Mutating a nanobody against a bacterial phenylacetic acid degradation PaaB family protein

Target: MLHPTKTREGDIYEVFARFRPEEPLRNIGTVVASDESLARMYALTLYNEWNWSRMIIVPREKIIPVVEPR

Starting nanobody, numbered sequentially: EVQLVESGGGLVEAGGSLRLSCVASGLYIRIPVFAWFRQVPGQEREFVSHISTNGNDDYYADSVKGRFTISRDNAKNAMYLQMNELKPDDTAVYYCAALRPKKDGDGGHKPKLFWGQGTQVTVSS

A model of the two together, with the target as the first chain:
Amino acid sequence: MLHPTKTREGDIYEVFARFRPEEPLRNIGTVVASDESLARMYALTLYNEWNWSRMIIVPREKIIPVVEPR
Amino acid sequence: EVQLVESGGGLVEAGGSLRLSCVASGLYIRIPVFAWFRQVPGQEREFVSHISTNGNDDYYADSVKGRFTISRDNAKNAMYLQMNELKPDDTAVYYCAALRPKKDGDGGHKPKLFWGQGTQVTVSS
């Protein structure tokens, strides 16, 4: 199943984060933004309920599926 | 409902320093992210730096890394940009920006973005 990588409001970014430094990064959600700078700021704003030890964003268009659910 | 007032701009010689300030006001304000942008007339606004709530998560555009430092003072609802080793290419209007979480009645699904009026920075050679 293909996932959209864009919307009419911008590109889709997957947000990964972890609370404790020893934990693996988890996909915690998405943001939609017209450029990378806004995407970073939106991610920090939308997912600020925890003081994450690390947070990254990945453009969905850069994600290559290997195994997908049916 | 969020008002941002920048200050600290001016004329400075190349190699000099300036410190910009931005103060946010409004009722029950919580600002997860503050940012600085800059704009040269005829060009699009350019990202400079952002800082979120507490911690070491300040972030910089490549063009200013090592020369600019962003900080914030939550007690004053203020954000600062210390600009060192200024170059003529840093000449621009600098804008404070703030993001707050979406509230009922805002429309759309994005955090609400607020802009200040801007402060001019001019770097002479």

All structures and binding changes here are computed predictions, not confirmed by measurement.

Problem: The starting nanobody is the first incumbent. Its Ser52 (CDR2) rests on target Leu44, Asn54 (CDR2) grazes target Asn51, and Lys110 (CDR3) lies against target Tyr42. Would you expect Ser52 to Val, Asn54 to Lys and Lys110 to Val to help it engage the target?

Solution: No, they should greatly hinder engagement. No reliable pose emerges, so the cause is unclear.

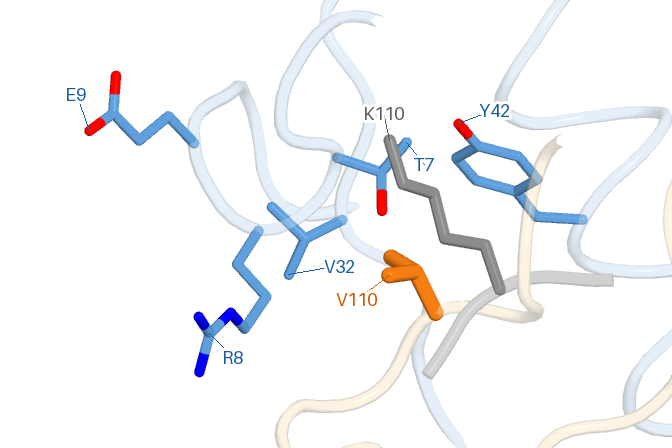
Lys110 to Val near target Glu9 and Tyr42, with the old side chain gray, the new orange and target residues blue. Throughout, dashed lines are the polar contacts of just the one model drawn; some don't hold up in repeat predictions, and the text doesn't count them.

Problem: Binder His109 (CDR3) has no steady contact. Does binding get worse or better with His109 to Arg plus Asn54 to Lys?

Solution: Most likely neither. Lys54 hydrogen-bonds to target Asn51 and Arg109 meets target Val31, yet the new contacts bring no predicted gain.

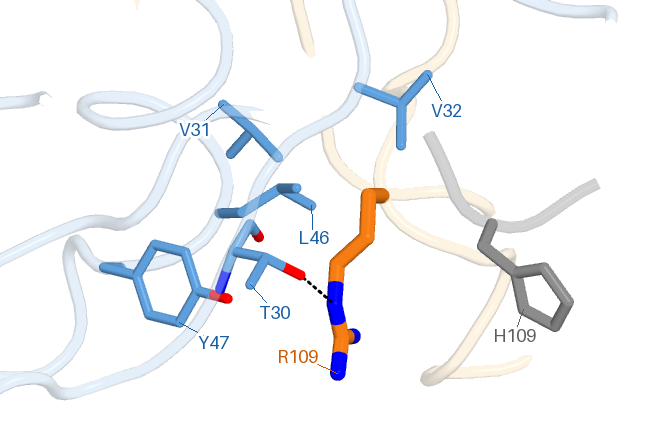
His109 to Arg near target Val31, with the old binder laid onto the new pose.

Problem: Binder Arg100 (CDR3) brushes target Thr45. Is a mutant combining Arg100 to Ala, Asn54 to Lys and His109 to Arg a weaker or stronger partner?

Solution: Weaker, the prediction suggests. Lys54 bonds to target Asn48, while Ala100 and Arg109 hold nothing steadily. Only Ala100 differs from the previous mutant, so it seems costly here, perhaps by shifting CDR3.

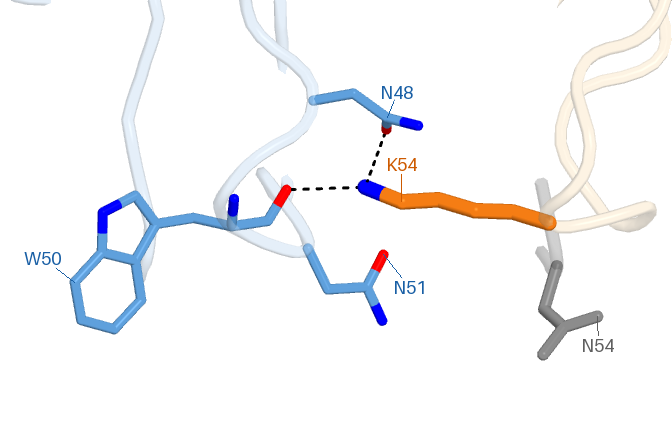
Asn54 to Lys near target Asn48 and Asn51.

Problem: In CDR1, Arg30 hydrogen-bonds to target Asn48, and Pro32 sits on target Thr45 and Asn48. Do Arg30 to Thr, Pro32 to Arg and Ser52 to Val make a poorer binder than the incumbent?

Solution: No, a computationally equivalent one. Thr30 loses the bond, Arg32 keeps target Thr45, and Val52 keeps target Leu44. Binder Val33 slips off both.

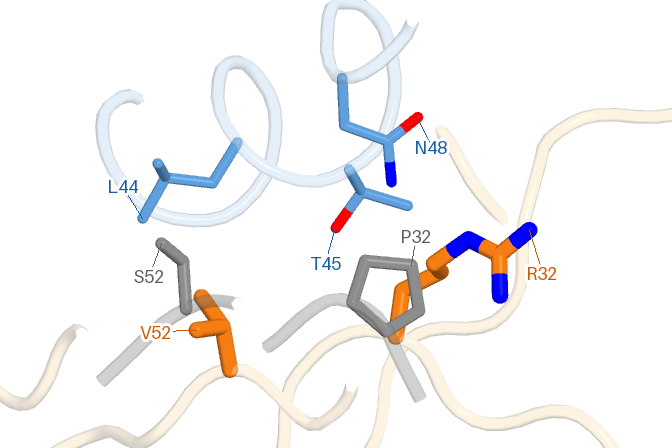
Pro32 to Arg and Ser52 to Val near target Leu44 and Thr45.

Problem: Are Arg30 to Thr and Ser52 to Val, by themselves, deleterious to binding?

Solution: Yes, they are predicted to be, and the pose becomes uncertain. The previous mutant differs only by Arg32, which apparently compensates for them.

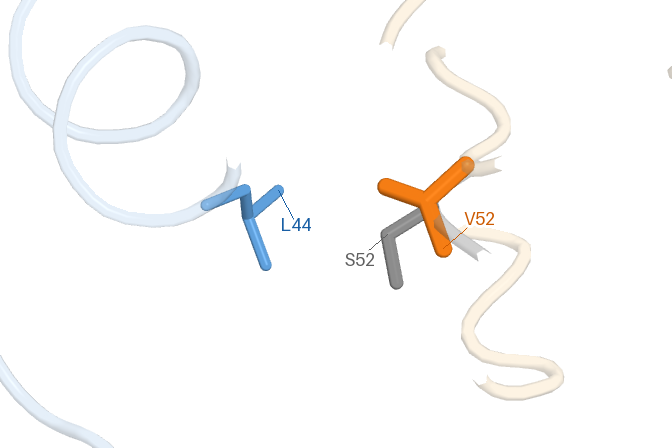
Ser52 to Val beside target Leu44.

Problem: How does binding shift, if at all, with Pro32 to Arg, Asn54 to Leu and Arg100 to Ala?

Solution: Predicted binding shifts upward, making this the incumbent. Arg32 hydrogen-bonds to the target's Thr45 backbone, Leu54 leans on target Asn48, and binder His109 pairs backbones with target Val32. Arg32's long hydrogen-bond donor plausibly helps, though credit cannot be divided.

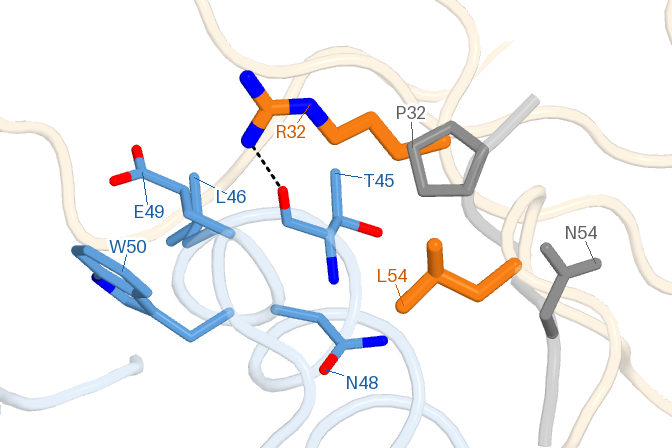
Pro32 to Arg and Asn54 to Leu near target Thr45 and Asn48.

Problem: Binder His50 (CDR2) lies against target Arg40 and Met41, Leu54 against target Asn48, and His109 along target Thr30 to Val32. Would you expect His50 to Tyr, Leu54 to Phe and His109 to Ser to help?

Solution: No, modelled engagement seems unaffected. Tyr50 adds target Leu44, and Phe54 moves to target Asn51. Ser109 keeps the histidine's contacts, suggesting that they need no ring.

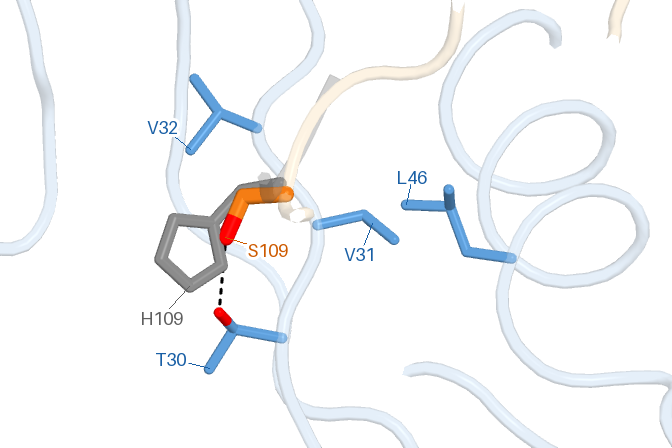
His109 to Ser beside target Thr30, Val31 and Val32.

Problem: In CDR3, Pro101 skims target Thr45 and Leu46, and Lys110 rests on target Tyr42. Does binding get worse or better with Pro101 to Ile, Lys110 to Phe and Leu54 to Asn?

Solution: Much worse, by prediction, with no trustworthy pose. Asn54 is tolerated in the starting nanobody, so suspicion falls on CDR3, which may need proline's rigidity or lysine's charge.

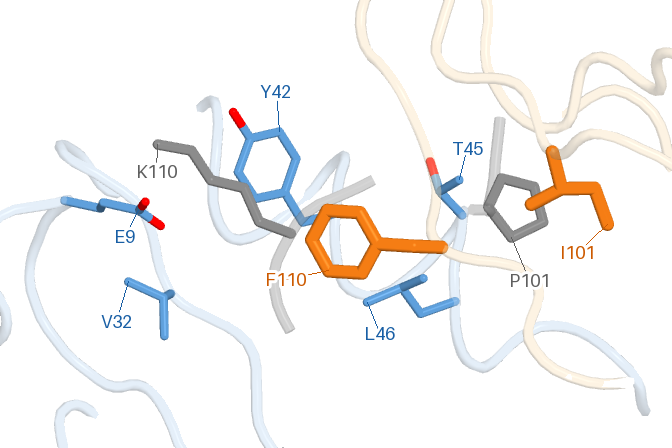
Lys110 to Phe and Pro101 to Ile near target Tyr42 and Thr45, laid onto the earlier pose.

Problem: Binder Leu99 (CDR3) nestles against target Met41, Tyr42 and Thr45. Is the mutant with Leu99 to Trp and Leu54 to Tyr a weaker or stronger partner?

Solution: Far weaker, it is predicted, and it cannot be placed reliably. An aromatic ring at 54 has been tolerated, so Trp99 overfilling its site is the likelier cause.

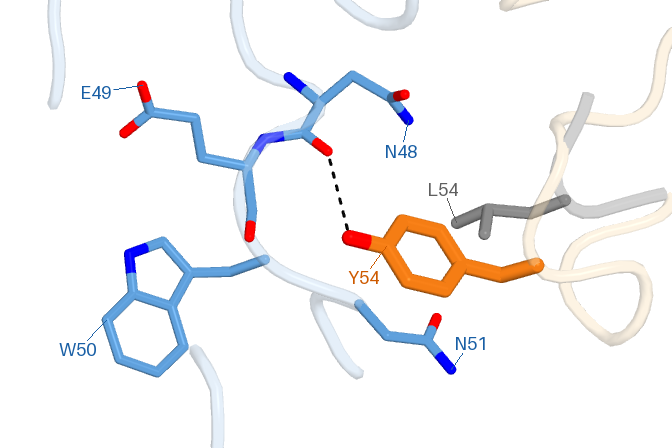
Leu54 to Tyr near target Asn48 and Asn51.

Problem: Do His50 to Trp and His109 to Ser make a poorer binder than the incumbent?

Solution: Yes, a far poorer one in the model, without a dependable pose. Ser109 is tolerated alongside Tyr50 and Phe54, so tryptophan may be too bulky beside target Arg40 and Met41.

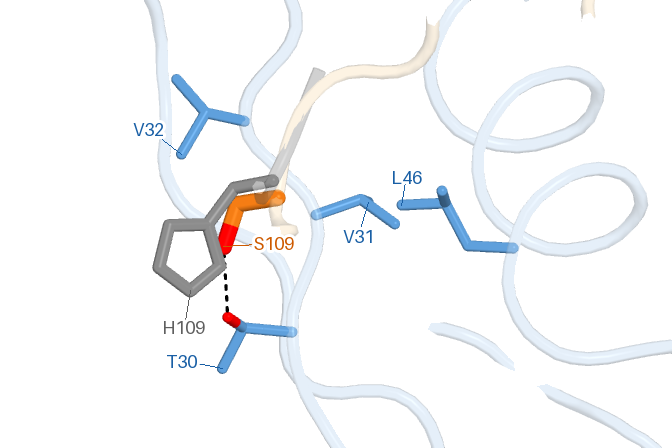
His109 to Ser near target Thr30 and Val32.

Problem: In CDR2, Asp57 grazes target Leu44 and Asn48, and Tyr59 lies on target Arg40. Are Asp57 to Arg, Tyr59 to Arg and Pro101 to Thr deleterious?

Solution: Yes, severely so in the prediction, and no convincing complex forms. Added positive charge may repel target Arg40, although losing Pro101 could also matter.

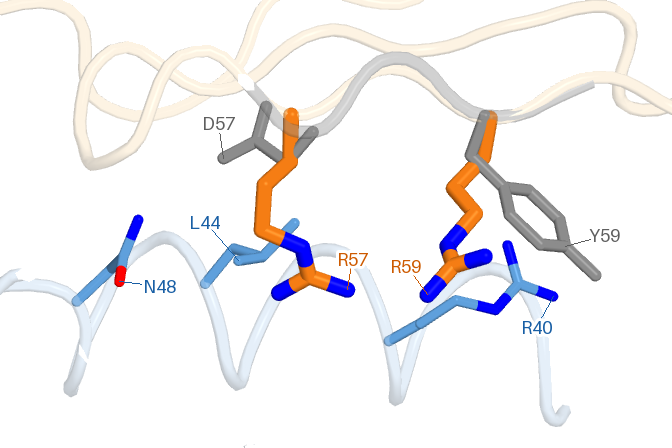
Asp57 to Arg and Tyr59 to Arg near target Arg40, laid onto the earlier pose.

Problem: Binder Tyr28 (CDR1) has no steady contact. How does binding shift with Tyr28 to Val, Leu54 to Lys and His109 to Arg?

Solution: Computed binding shifts upward, and this mutant becomes the incumbent. Lys54 donates hydrogen bonds to target Asn51 and the backbones of Asn48 and Trp50, a polar loop suited to its amine. Arg109 keeps the backbone pairing with target Val32, and Val28 makes no steady contact. Lys54 and Arg109 bring no gain to the starting nanobody, so their value may depend on the other mutations.

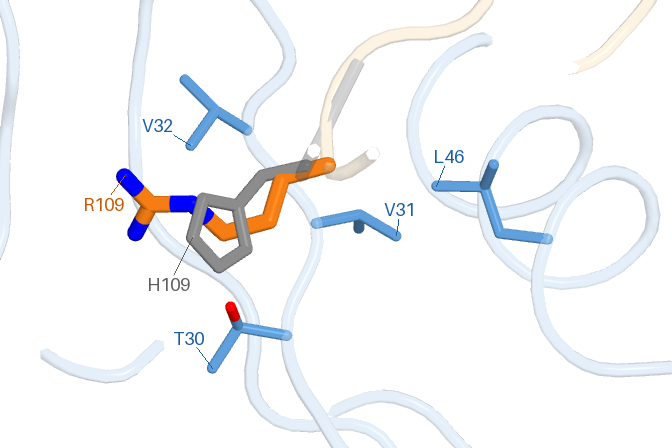
His109 to Arg along target Thr30, Val31 and Val32.

Problem: Binder Phe34 (CDR1) and Thr53 (CDR2) lack steady contacts, while Lys110 touches target Glu9 and Tyr42. Would you expect Phe34 to Glu, Thr53 to Val and Lys110 to Val to help?

Solution: No, they should hinder engagement badly, and the pose is unresolved. Valine forfeits a positive charge near target Glu9, and Glu34 might disturb the nanobody's fold.

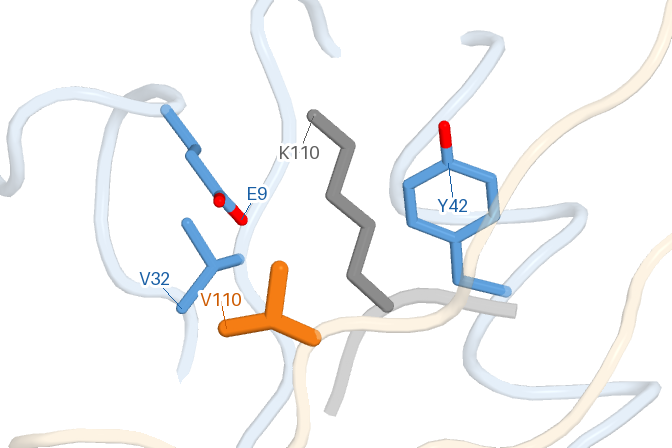
Lys110 to Val near target Glu9 and Tyr42.

Problem: In CDR3, Gly108 just reaches target Leu46, and Leu113 has no steady contact. Does binding get worse or better with Gly108 to Arg and Leu113 to Met?

Solution: Better, the model predicts, so this is the new incumbent. Flexible, nonpolar Met113 reaches target Leu38. Arg108 holds nothing steadily, but binder Arg109 trades target Val31 and Val32 for a salt bridge with Glu49 and a hydrogen bond to the Leu46 backbone. Replacing glycine may reshape the loop, though neither mutation is tested alone.

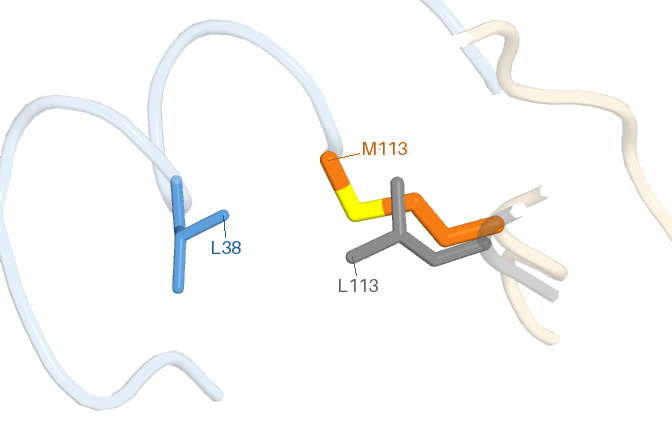
Leu113 to Met beside target Leu38.

Problem: Binder Lys54 bonds to the target's Asn48 and Trp50 backbones, and Leu99 sits on target Met41, Tyr42 and Thr45. Do Lys54 to Arg and Leu99 to Gln give a weaker or stronger partner?

Solution: Much weaker, according to the prediction. Arg54 moves to target Glu49. Gln99 keeps leucine's neighbors and hydrogen-bonds to target Thr45, while binder Met113 leaves target Leu38. Burying an amide on a largely nonpolar patch may cost more than that bond repays.

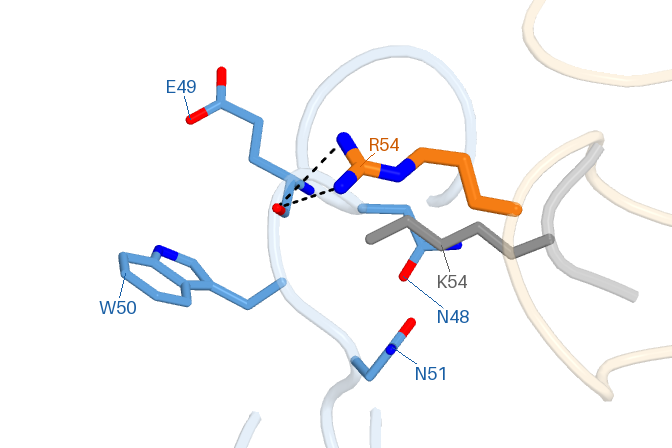
Lys54 to Arg near target Asn48, Glu49 and Trp50.

Problem: Binder Arg32 rests on target Thr45, and Arg109 grips target Leu46 and Glu49. Do Arg32 to Tyr, Leu99 to Val and Arg109 to Pro make a poorer binder?

Solution: Yes, a poorer one is predicted. Tyr32 adds target Asn48, but the shorter Val99 misses target Met41, and Pro109 loses the salt bridge and hydrogen bond. Those losses probably outweigh the addition.

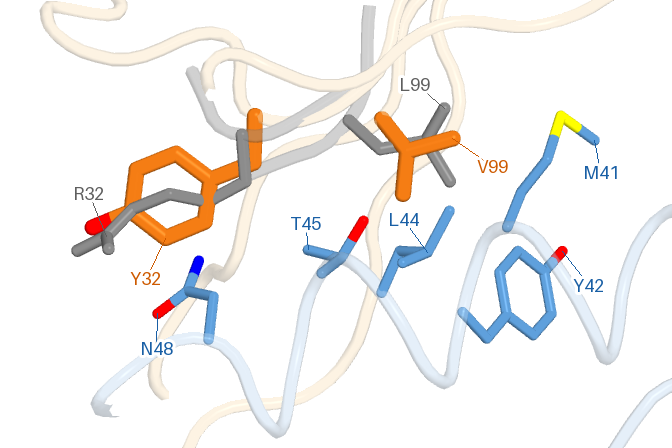
Leu99 to Val and Arg32 to Tyr near target Met41, Thr45 and Asn48.

Problem: Binder Tyr59 now hydrogen-bonds to target Arg40. Are Tyr59 to Gln, Leu99 to His and Arg109 to Phe deleterious?

Solution: Yes, they are predicted to be very harmful, leaving no credible pose. Three interface residues change together, so none can be singled out.

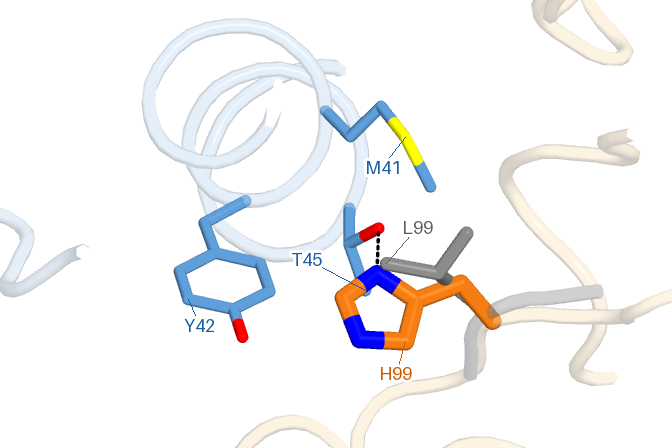
Leu99 to His near target Met41, Tyr42 and Thr45.

The best design carries Tyr28 to Val, Pro32 to Arg, Asn54 to Lys, Arg100 to Ala, Gly108 to Arg, His109 to Arg and Leu113 to Met. It is predicted to bind far better than the start, with moderate confidence in its interface.

Final nanobody: EVQLVESGGGLVEAGGSLRLSCVASGLVIRIRVFAWFRQVPGQEREFVSHISTKGNDDYYADSVKGRFTISRDNAKNAMYLQMNELKPDDTAVYYCAALAPKKDGDGRRKPKMFWGQGTQVTVSS

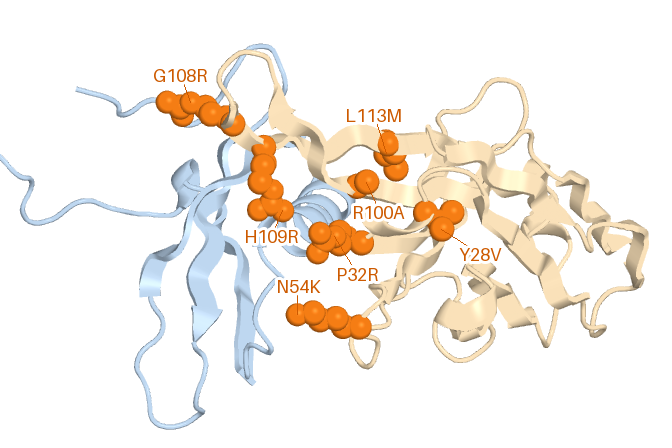
The final complex, with the target pale blue, the binder pale orange and mutated side chains as orange spheres.

The predictions favor nonpolar coverage of the target's helical stretch from Ser37 to Leu46, supplied by binder Val33, Phe37, Phe47, Leu99, Pro111 and Met113. Binder His50 and Tyr59 offer uncharged hydrogen-bonding rings to target Arg40. Long basic side chains suit the helix end and following loop: binder Arg32 at target Thr45, Lys54 at the Asn48 and Trp50 backbones, and Arg109 at Glu49.

They disfavor tryptophan at binder position 50, arginines at 57 and 59, and replacing Leu99, Pro101 or Lys110, although each of these is tested only alongside other mutations.